The binder covered a patch of helices and adjoining loops on a CARD domain-containing protein from Aldrovandia affinis, a surface where nonpolar side chains lay among charged ones. The binder was a nanobody. All complex structures were predicted, and every effect on binding was judged from those models rather than measured.

Target sequence: MAAMGDPEEKASTHSYMVDGKHFVDQNQVQLKERVKLVKPILDRLLEKDILVPEMYDTIEVEKTSYNQMRCLLHKVIFPGSNKVKDEFCRILEEKESNLMRELRGLKYNQVSLQESAESGETPGARKLGME

Starting nanobody: QVKLQESGGGLVQPGESLTLSCAVSVRDFFFLSLGWYRQAPGKQREMVASIYNVGSIEYLDSVKGRFTVSRDNTKNTVKLQMNSLKPEDTAIYYCNARDFGFDGTTDYWGQGTQVTVSS

Structure prediction before any mutation:
Amino acid sequence: MAAMGDPEEKASTHSYMVDGKHFVDQNQVQLKERVKLVKPILDRLLEKDILVPEMYDTIEVEKTSYNQMRCLLHKVIFPGSNKVKDEFCRILEEKESNLMRELRGLKYNQVSLQESAESGETPGARKLGME
Amino acid sequence: QVKLQESGGGLVQPGESLTLSCAVSVRDFFFLSLGWYRQAPGKQREMVASIYNVGSIEYLDSVKGRFTVSRDNTKNTVKLQMNSLKPEDTAIYYCNARDFGFDGTTDYWGQGTQVTVSS
Repeated sequence: MAAMGDPEEKASTHSYMVDGKHFVDQNQVQLKERVKLVKPILDRLLEKDILVPEMYDTIEVEKTSYNQMRCLLHKVIFPGSNKVKDEFCRILEEKESNLMRELRGLKYNQVSLQESAESGETPGARKLGME
Repeated sequence: QVKLQESGGGLVQPGESLTLSCAVSVRDFFFLSLGWYRQAPGKQREMVASIYNVGSIEYLDSVKGRFTVSRDNTKNTVKLQMNSLKPEDTAIYYCNARDFGFDGTTDYWGQGTQVTVSS
């Protein structure tokens, strides 16, 4: 079993894996509903040879951004490897940076909610210099 | 109608090579994942090689390094180059195409082509 870059790659070194499930698989509803301009993403996927021109054309003719994203996700991204999904996420970071920041930050903000609620009461008490 | 037609099977000596080809009649070939399966007499059908619609490739461990799968989206074909053939590679080889739909997957199968490696 001599697989190079294999065991630790199986455990995922990419920031897009959470609890053994890829970010794309976890957020498909948000991606379908909130990605507005799908064409710039398709352009990048074509540039990276993840789409071929026929795929691009078939997806682009869908009547709504929701249906374009639905087609892209179900026909291309979900069947793909985690490498394909990672590259898609990198393109989303580029083309939908605010959405990606929010989706990744939303989970992060929920973890820190308790800390914020505690500090509102006695900021000065925590601040040692206030004597 | 989706139709799959295999070709390229035959009788060869150990160590020789064969190329299997499968022509797929379908509108959106480029969305399909494609593969080769084989079934030896008295055995279960097994995946030999798969090539996904976005280029990811998987092989049965016993054929890695000897077999190469490829696809041509212009000609709507998938090929299996089989090198260093062994008697245990003797089987009927089936072309498979898988379409990923919104409500599930659909598999299409060819009729198969015989590969025989004499001992």

Residues are numbered sequentially along each chain, not by an antibody scheme, and every mutation belongs to the binder.

## Variant 1

Tyr52→Phe/Val54→Phe/Phe100→Leu altered CDR2 and CDR3. Tyr52 had grazed the target's Pro79, Val54 had brushed its Ile50, Val76, Gly80 and Val84, and Phe100 had rested on its Pro79. With these mutations, the complex was predicted to be less stable than the starting one. No reliable pose emerged, so the contacts could not show which mutation was responsible.

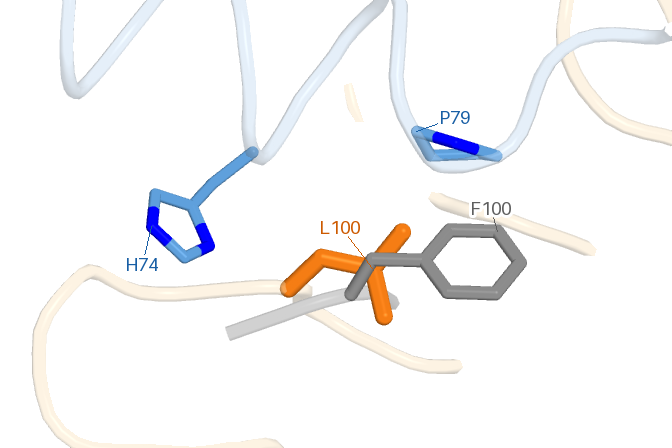
Phe100→Leu is shown near target His74 and Pro79, with the old side chain in gray, the new one in orange and target residues in blue. The close-ups each come from a single predicted structure, whose polar contacts are dashed; the text counts only contacts that most of the models share.

## Variant 2

Phe30→Asn/Gly101→Ser was also made from the starting design. Phe30 in CDR1 had lain against target Glu54 and Met55, while Gly101 in CDR3 had only skimmed target Lys75. The predicted binding call was a loss. The binder could not be placed with confidence, and the effect of removing a ring could not be separated from that of replacing a flexible glycine.

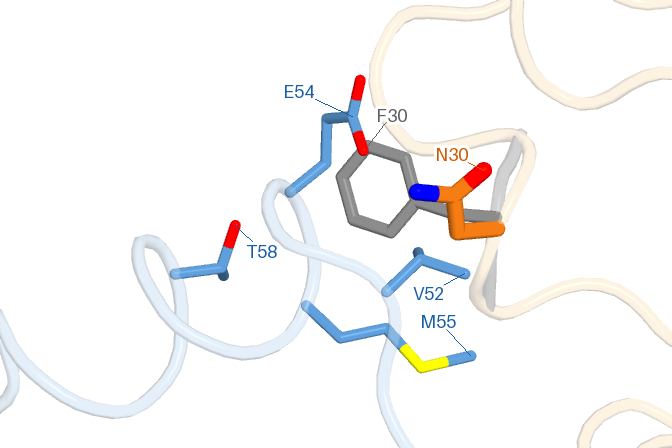
Phe30→Asn is laid onto the earlier pose beside target Val52, Glu54, Met55 and Thr58.

## Variant 3

Phe31→Met/Asn53→Ala/Phe100→Tyr changed all three CDRs. Phe31 had sat against target Met55, Thr58, Lys75 and Val76. Asn53 had touched target Met55 and hydrogen-bonded to the Lys75 backbone, and Phe100 had covered target Pro79. Modelled affinity decreased relative to the start, and the pose was uncertain. Losing the Phe31 ring or the Asn53 hydrogen bond may have mattered, but neither was isolated.

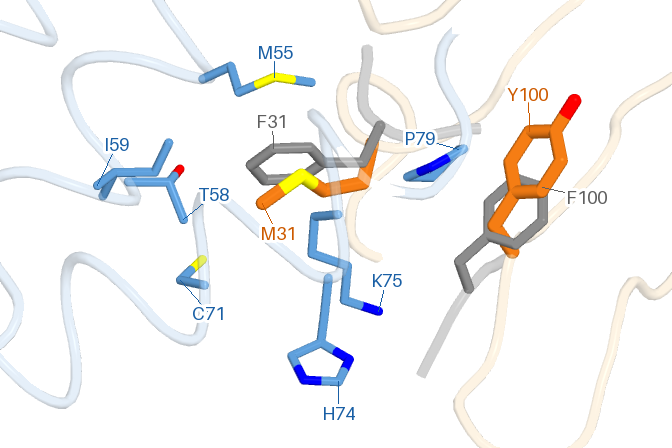
Phe31→Met/Phe100→Tyr appears with target Met55, Thr58, Lys75 and Pro79.

## Variant 4

Phe30→Asn alone replaced the ring that had lain on target Glu54 and Met55. It was predicted to be a poorer binder than the start, with no dependable pose. This mutation was therefore unfavorable even without Gly101→Ser. A small polar amide probably could not cover the methionine and the glutamate's aliphatic stem as a ring did.

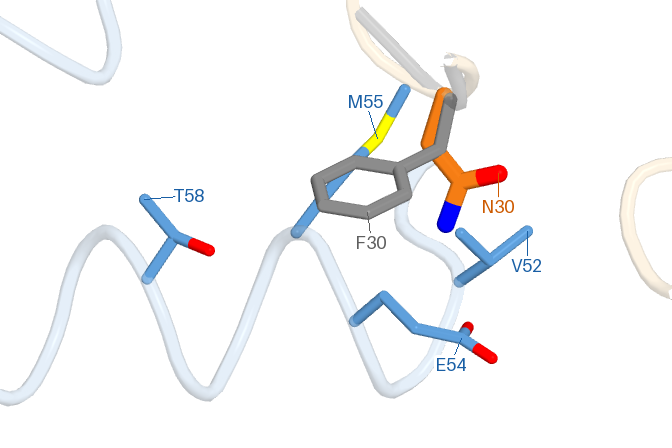
Phe30→Asn alone is overlaid on the earlier pose near target Glu54 and Met55.

## Variant 5

Phe31→Ile/Val54→Phe removed the ring lying against target Met55, Thr58, Lys75 and Val76, and enlarged a CDR2 residue that had lightly touched the target around Gly80. Computed binding went down, leaving the starting sequence as the best design so far. The model was too uncertain to explain the loss through contacts.

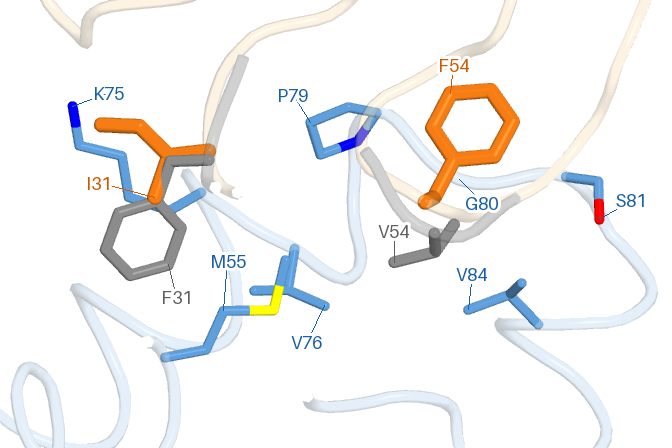
Phe31→Ile/Val54→Phe is laid onto the earlier pose with target Met55, Val76, Gly80 and Val84.

## Variant 6

Gly55→Leu added a side chain at a CDR2 position that had made no consistent contact. Once the binder acquired it, the complex was predicted to be far more stable, and the mutation was carried forward.

Leu55 settled against target Ile50, Lys83 and Val84, and its backbone hydrogen-bonded to target Ser81. The pose shifted, and binder Ser56 gained a hydrogen bond to the Ser81 backbone. Leucine probably supplied a nonpolar anchor, well suited to a patch formed by isoleucine, valine and the hydrocarbon stem of a lysine.

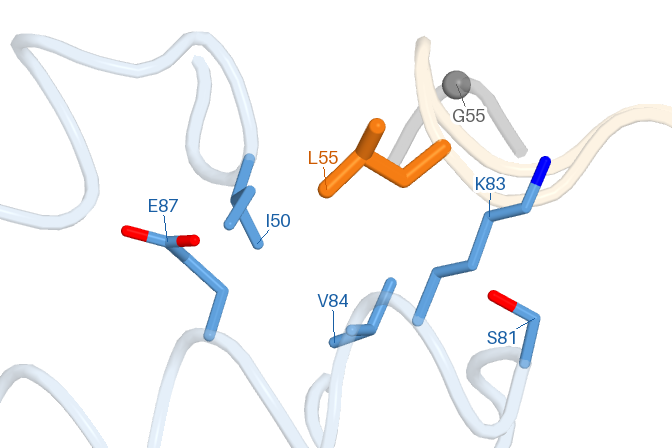
Gly55→Leu is shown among target Ile50, Ser81, Lys83 and Val84, with the old binder laid onto the new pose.

## Variant 7

Phe102→Asn replaced a CDR3 ring that had leaned on target Arg70, Cys71 and His74. Against the Leu55 design, the computed binding call was a loss. Asn102 made no lasting contact, and the backbone hydrogen bond from binder Phe100 to target Lys75 disappeared. The ring probably both covered the helix and steadied the neighboring stretch of CDR3.

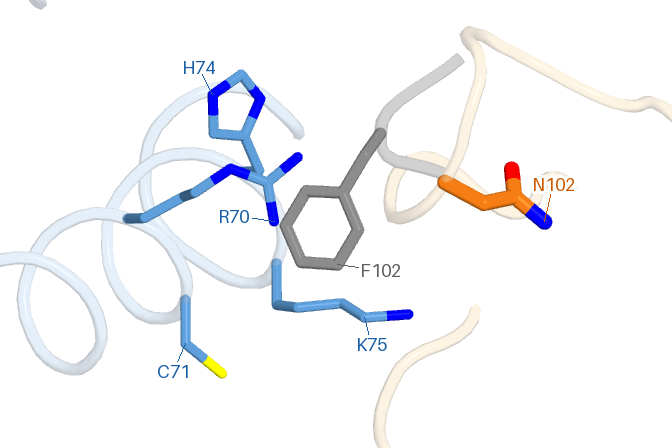
Phe102→Asn appears beside target Arg70, Cys71, His74 and Lys75.

## Variant 8

Tyr52→Asp/Asn53→Trp changed adjacent CDR2 residues. In the shifted pose, Tyr52 had contacted target Met55, Val76 and Pro79 and hydrogen-bonded to the Lys75 backbone. Asn53 had only brushed target Asp49, Ile50 and Val84. Predicted affinity fell sharply relative to the best design so far, and no trustworthy pose remained. Placing a carboxylate against nonpolar residues was a plausible cause, although the bulky tryptophan could also have interfered.

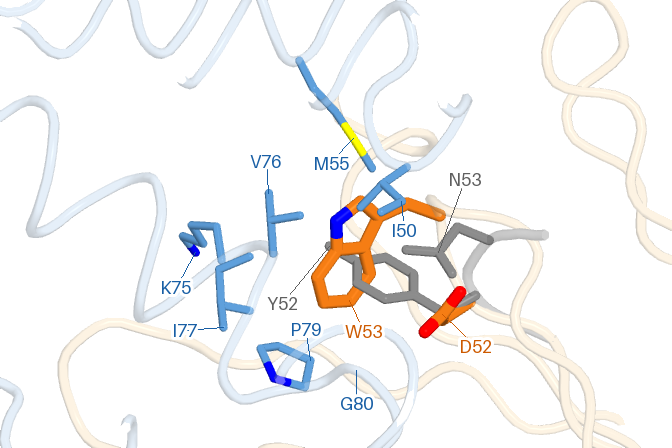
Tyr52→Asp/Asn53→Trp is overlaid on the earlier pose near target Ile50, Met55, Val76 and Pro79.

## Variant 9

Phe31→Leu/Phe100→Ile/Thr105→Trp altered CDR1 and CDR3. Phe31 had met target Met55, Thr58 and Lys75. Phe100 had rested on target Pro79 with a backbone hydrogen bond to Lys75, and Thr105 had grazed target Arg126. The models made this a poorer binder than the best design so far.

Leu31 reached only target Met55, Ile100 kept the old contacts, and Trp105 found no steady partner. Binder Phe30, Asn53 and Leu55 gained contact with target Val52, Ile50 and Glu87, respectively. However, binder Tyr52 left target Met55, and binder Asp99 lost its salt bridge to target Lys75. Gains at the edges apparently did not repay a loosened center.

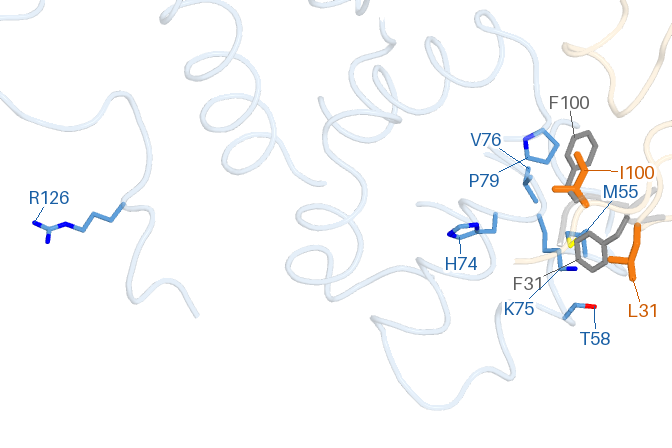
Phe31→Leu/Phe100→Ile is shown with target Met55, Thr58, Lys75 and Pro79.

## Variant 10

Phe31→Met/Ser56→Leu/Gly101→Tyr replaced the ring on target Met55, Thr58 and Lys75, the serine bonded to the target's Ser81 backbone, and the glycine skimming Lys75. Predicted binding was far down against the best design so far. With the placement unreliable, contacts offered no explanation, and any of the mutations could have contributed.

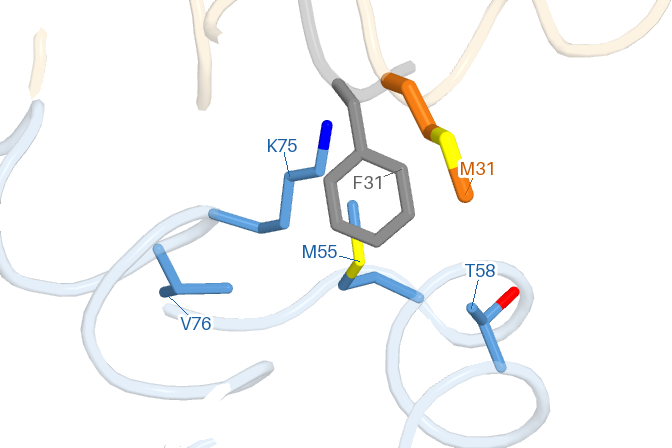
Phe31→Met appears against target Met55, Thr58, Lys75 and Val76.

## Variant 11

Phe31→Val/Leu55→Phe shrank the side chain on target Met55, Thr58 and Lys75 and enlarged the one on target Ile50, Lys83 and Val84. With both in place, the complex was expected to be far less stable. No convincing pose was found. Valine may have been too short or phenylalanine too bulky, but the pair could not distinguish these possibilities.

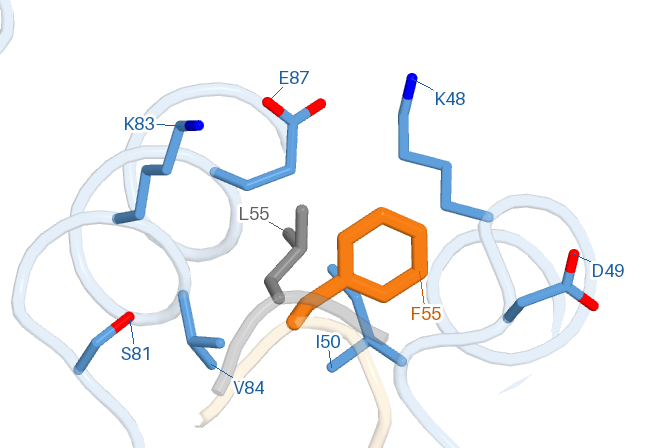
Leu55→Phe is shown near target Ile50, Ser81, Lys83 and Val84.

## Variant 12

Tyr52→Phe/Val54→Arg changed CDR2. Tyr52 had lain on target Met55, Val76 and Pro79 while bonding to the Lys75 backbone, and Val54 had touched target Asp49. The predicted binding call was a large gain, and both mutations joined Leu55 in the best design so far.

Phe52 kept the nonpolar contacts without the hydrogen bond, suggesting that the hydroxyl was dispensable. Arg54 hydrogen-bonded to the backbone of target Lys48. A long, positive side chain may have suited the neighborhood of Asp49 better than valine, although no salt bridge appeared. Neither mutation was tested alone.

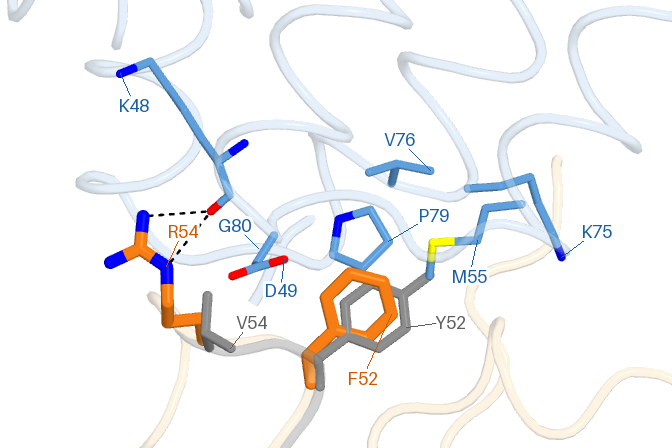
Tyr52→Phe/Val54→Arg appears with target Lys48, Asp49, Met55, Val76 and Pro79.

## Variant 13

Phe31→Leu/Phe52→Gly/Leu55→Ala trimmed three hydrophobic side chains. On the target, Phe31 had covered Met55, Thr58, Lys75 and Val76, Phe52 had covered Met55, Val76 and Pro79, and Leu55 had covered Ile50, Lys83 and Val84. Computed affinity dropped steeply relative to the best design so far. The pose became uncertain, plausibly because so much nonpolar surface was removed at once.

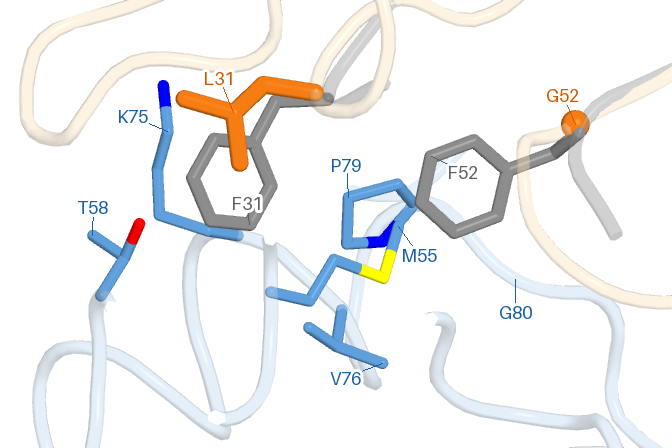
Phe31→Leu/Phe52→Gly is laid onto the earlier pose beside target Met55, Lys75, Val76 and Pro79.

## Variant 14

Ser33→Lys/Ser56→Thr/Phe100→Trp changed one residue in each CDR. Ser33 had lacked a regular partner, and Ser56 had touched target Gly80 and hydrogen-bonded to Ser81. Phe100 had rested on target Pro79 with its backbone bonded to Lys75. This variant was predicted to be a better binder than the best design so far, and all three mutations were kept.

Lys33 hydrogen-bonded to the backbone of target Pro79. Thr56 lay against target Gly80 and Ser81, retaining the bond to the Ser81 backbone but not to its side chain. Trp100 preserved the old contacts and extended onto target Phe78, while binder Phe102 lost touch with Lys75. Fuller coverage of this target loop probably explained the gain, with no single mutation earning the credit.

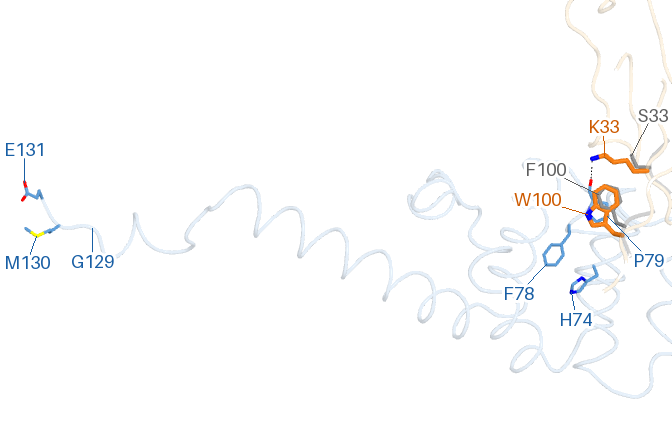
Ser33→Lys/Phe100→Trp is shown near target His74, Phe78 and Pro79.

## Variant 15

Asp99→Val/Phe102→Leu altered CDR3, where Asp99 had formed a salt bridge with target Lys75 and Phe102 had leaned on target Arg70 and His74. Modelled binding was far down against the best design so far. Leu102 retained those contacts, but Val99 had no stable partner, and binder Trp100 lost its backbone hydrogen bond to Lys75. The missing charge pair seemed the likelier cause, though it was not isolated.

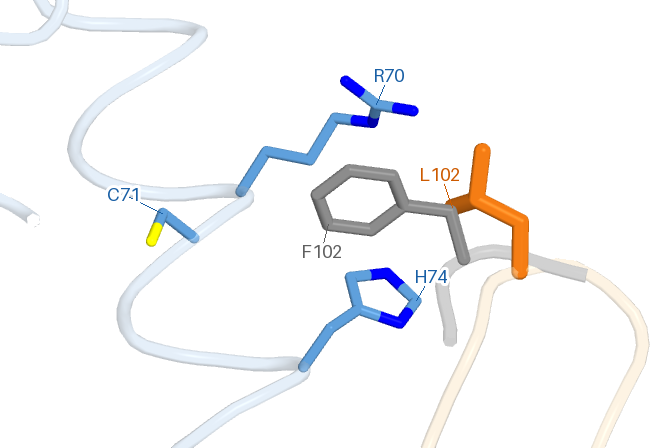
Phe102→Leu appears beside target Arg70, Cys71 and His74.

## Variant 16

Phe52→Ile/Leu55→Phe exchanged the ring on target Met55, Val76 and Pro79 for a branched chain, and did the reverse at target Ile50, Lys83 and Val84. The resulting complex was predicted to be much less stable.

Ile52 only grazed target Pro79 and Gly80, and Phe55 lay on target Lys48 and Asp49 instead of the leucine's patch. Binder Lys33 and Arg54 lost their hydrogen bonds, and Thr56 left target Gly80. Both replacements were hydrophobic, so shape probably mattered at one or both positions.

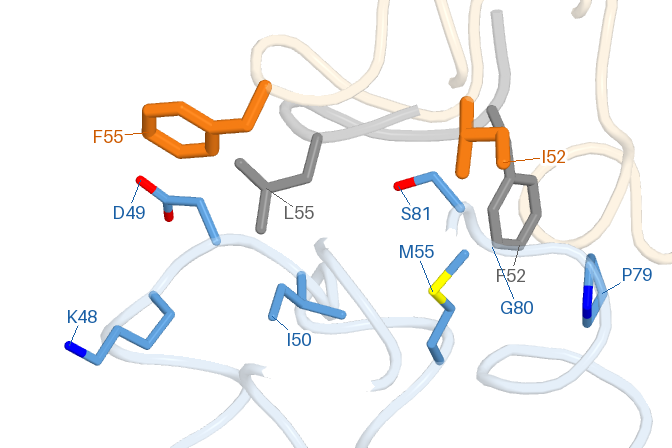
Phe52→Ile/Leu55→Phe is shown with target Lys48, Asp49, Met55, Pro79 and Gly80.

## Variant 17

Phe30→Tyr added a hydroxyl to the CDR1 ring lying on target Val52, Glu54 and Met55. The predicted binding call was essentially no change, and phenylalanine stayed. Tyr30 remained on target Glu54 and Met55 and hydrogen-bonded to Thr58, but no longer contacted Val52. The new bond may simply have offset the lost contact and the cost of taking a hydroxyl out of water.

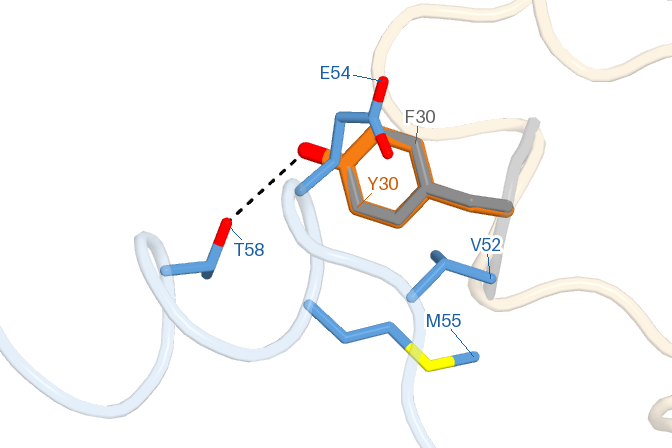
Phe30→Tyr appears near target Val52, Glu54, Met55 and Thr58.

## The resulting design and the target's preferences

Variant 14 was the best design overall, carrying Ser33→Lys/Tyr52→Phe/Val54→Arg/Gly55→Leu/Ser56→Thr/Phe100→Trp. It was predicted to bind far better than the start, and its interface was modelled with confidence.

Final nanobody: QVKLQESGGGLVQPGESLTLSCAVSVRDFFFLKLGWYRQAPGKQREMVASIFNRLTIEYLDSVKGRFTVSRDNTKNTVKLQMNSLKPEDTAIYYCNARDWGFDGTTDYWGQGTQVTVSS

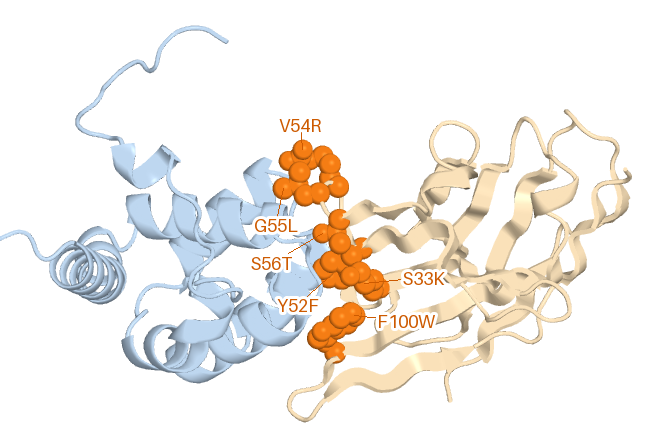
The whole final complex shows the target in pale blue and the binder in pale orange, with side chains that differ from the start as orange spheres.

The predictions favored leucine at binder position 55, against target Ile50, Lys83 and Val84, the only gain traced to a single mutation. They also favored phenylalanines at binder positions 31 and 52 over target Met55 and Val76, although that evidence came from combined mutations. Binder position 30 accepted phenylalanine or tyrosine. In CDR3, the preferred arrangement paired Asp99 with target Lys75, laid Trp100 on target Phe78 and Pro79, and kept Phe102 against target Arg70 and His74. Around this core, binder Lys33, Arg54 and Thr56 offered hydrogen bonds to the target backbone at Pro79, Lys48 and Ser81, respectively.

The predictions disfavored asparagine at binder positions 30 and 102. They also went against every combination that removed the ring at 31 or 52, replaced Leu55 with alanine or phenylalanine, or took the charge from Asp99. Overall, they favored closely fitted hydrophobic side chains, supported by a salt bridge and by hydrogen bonds to the target's backbone.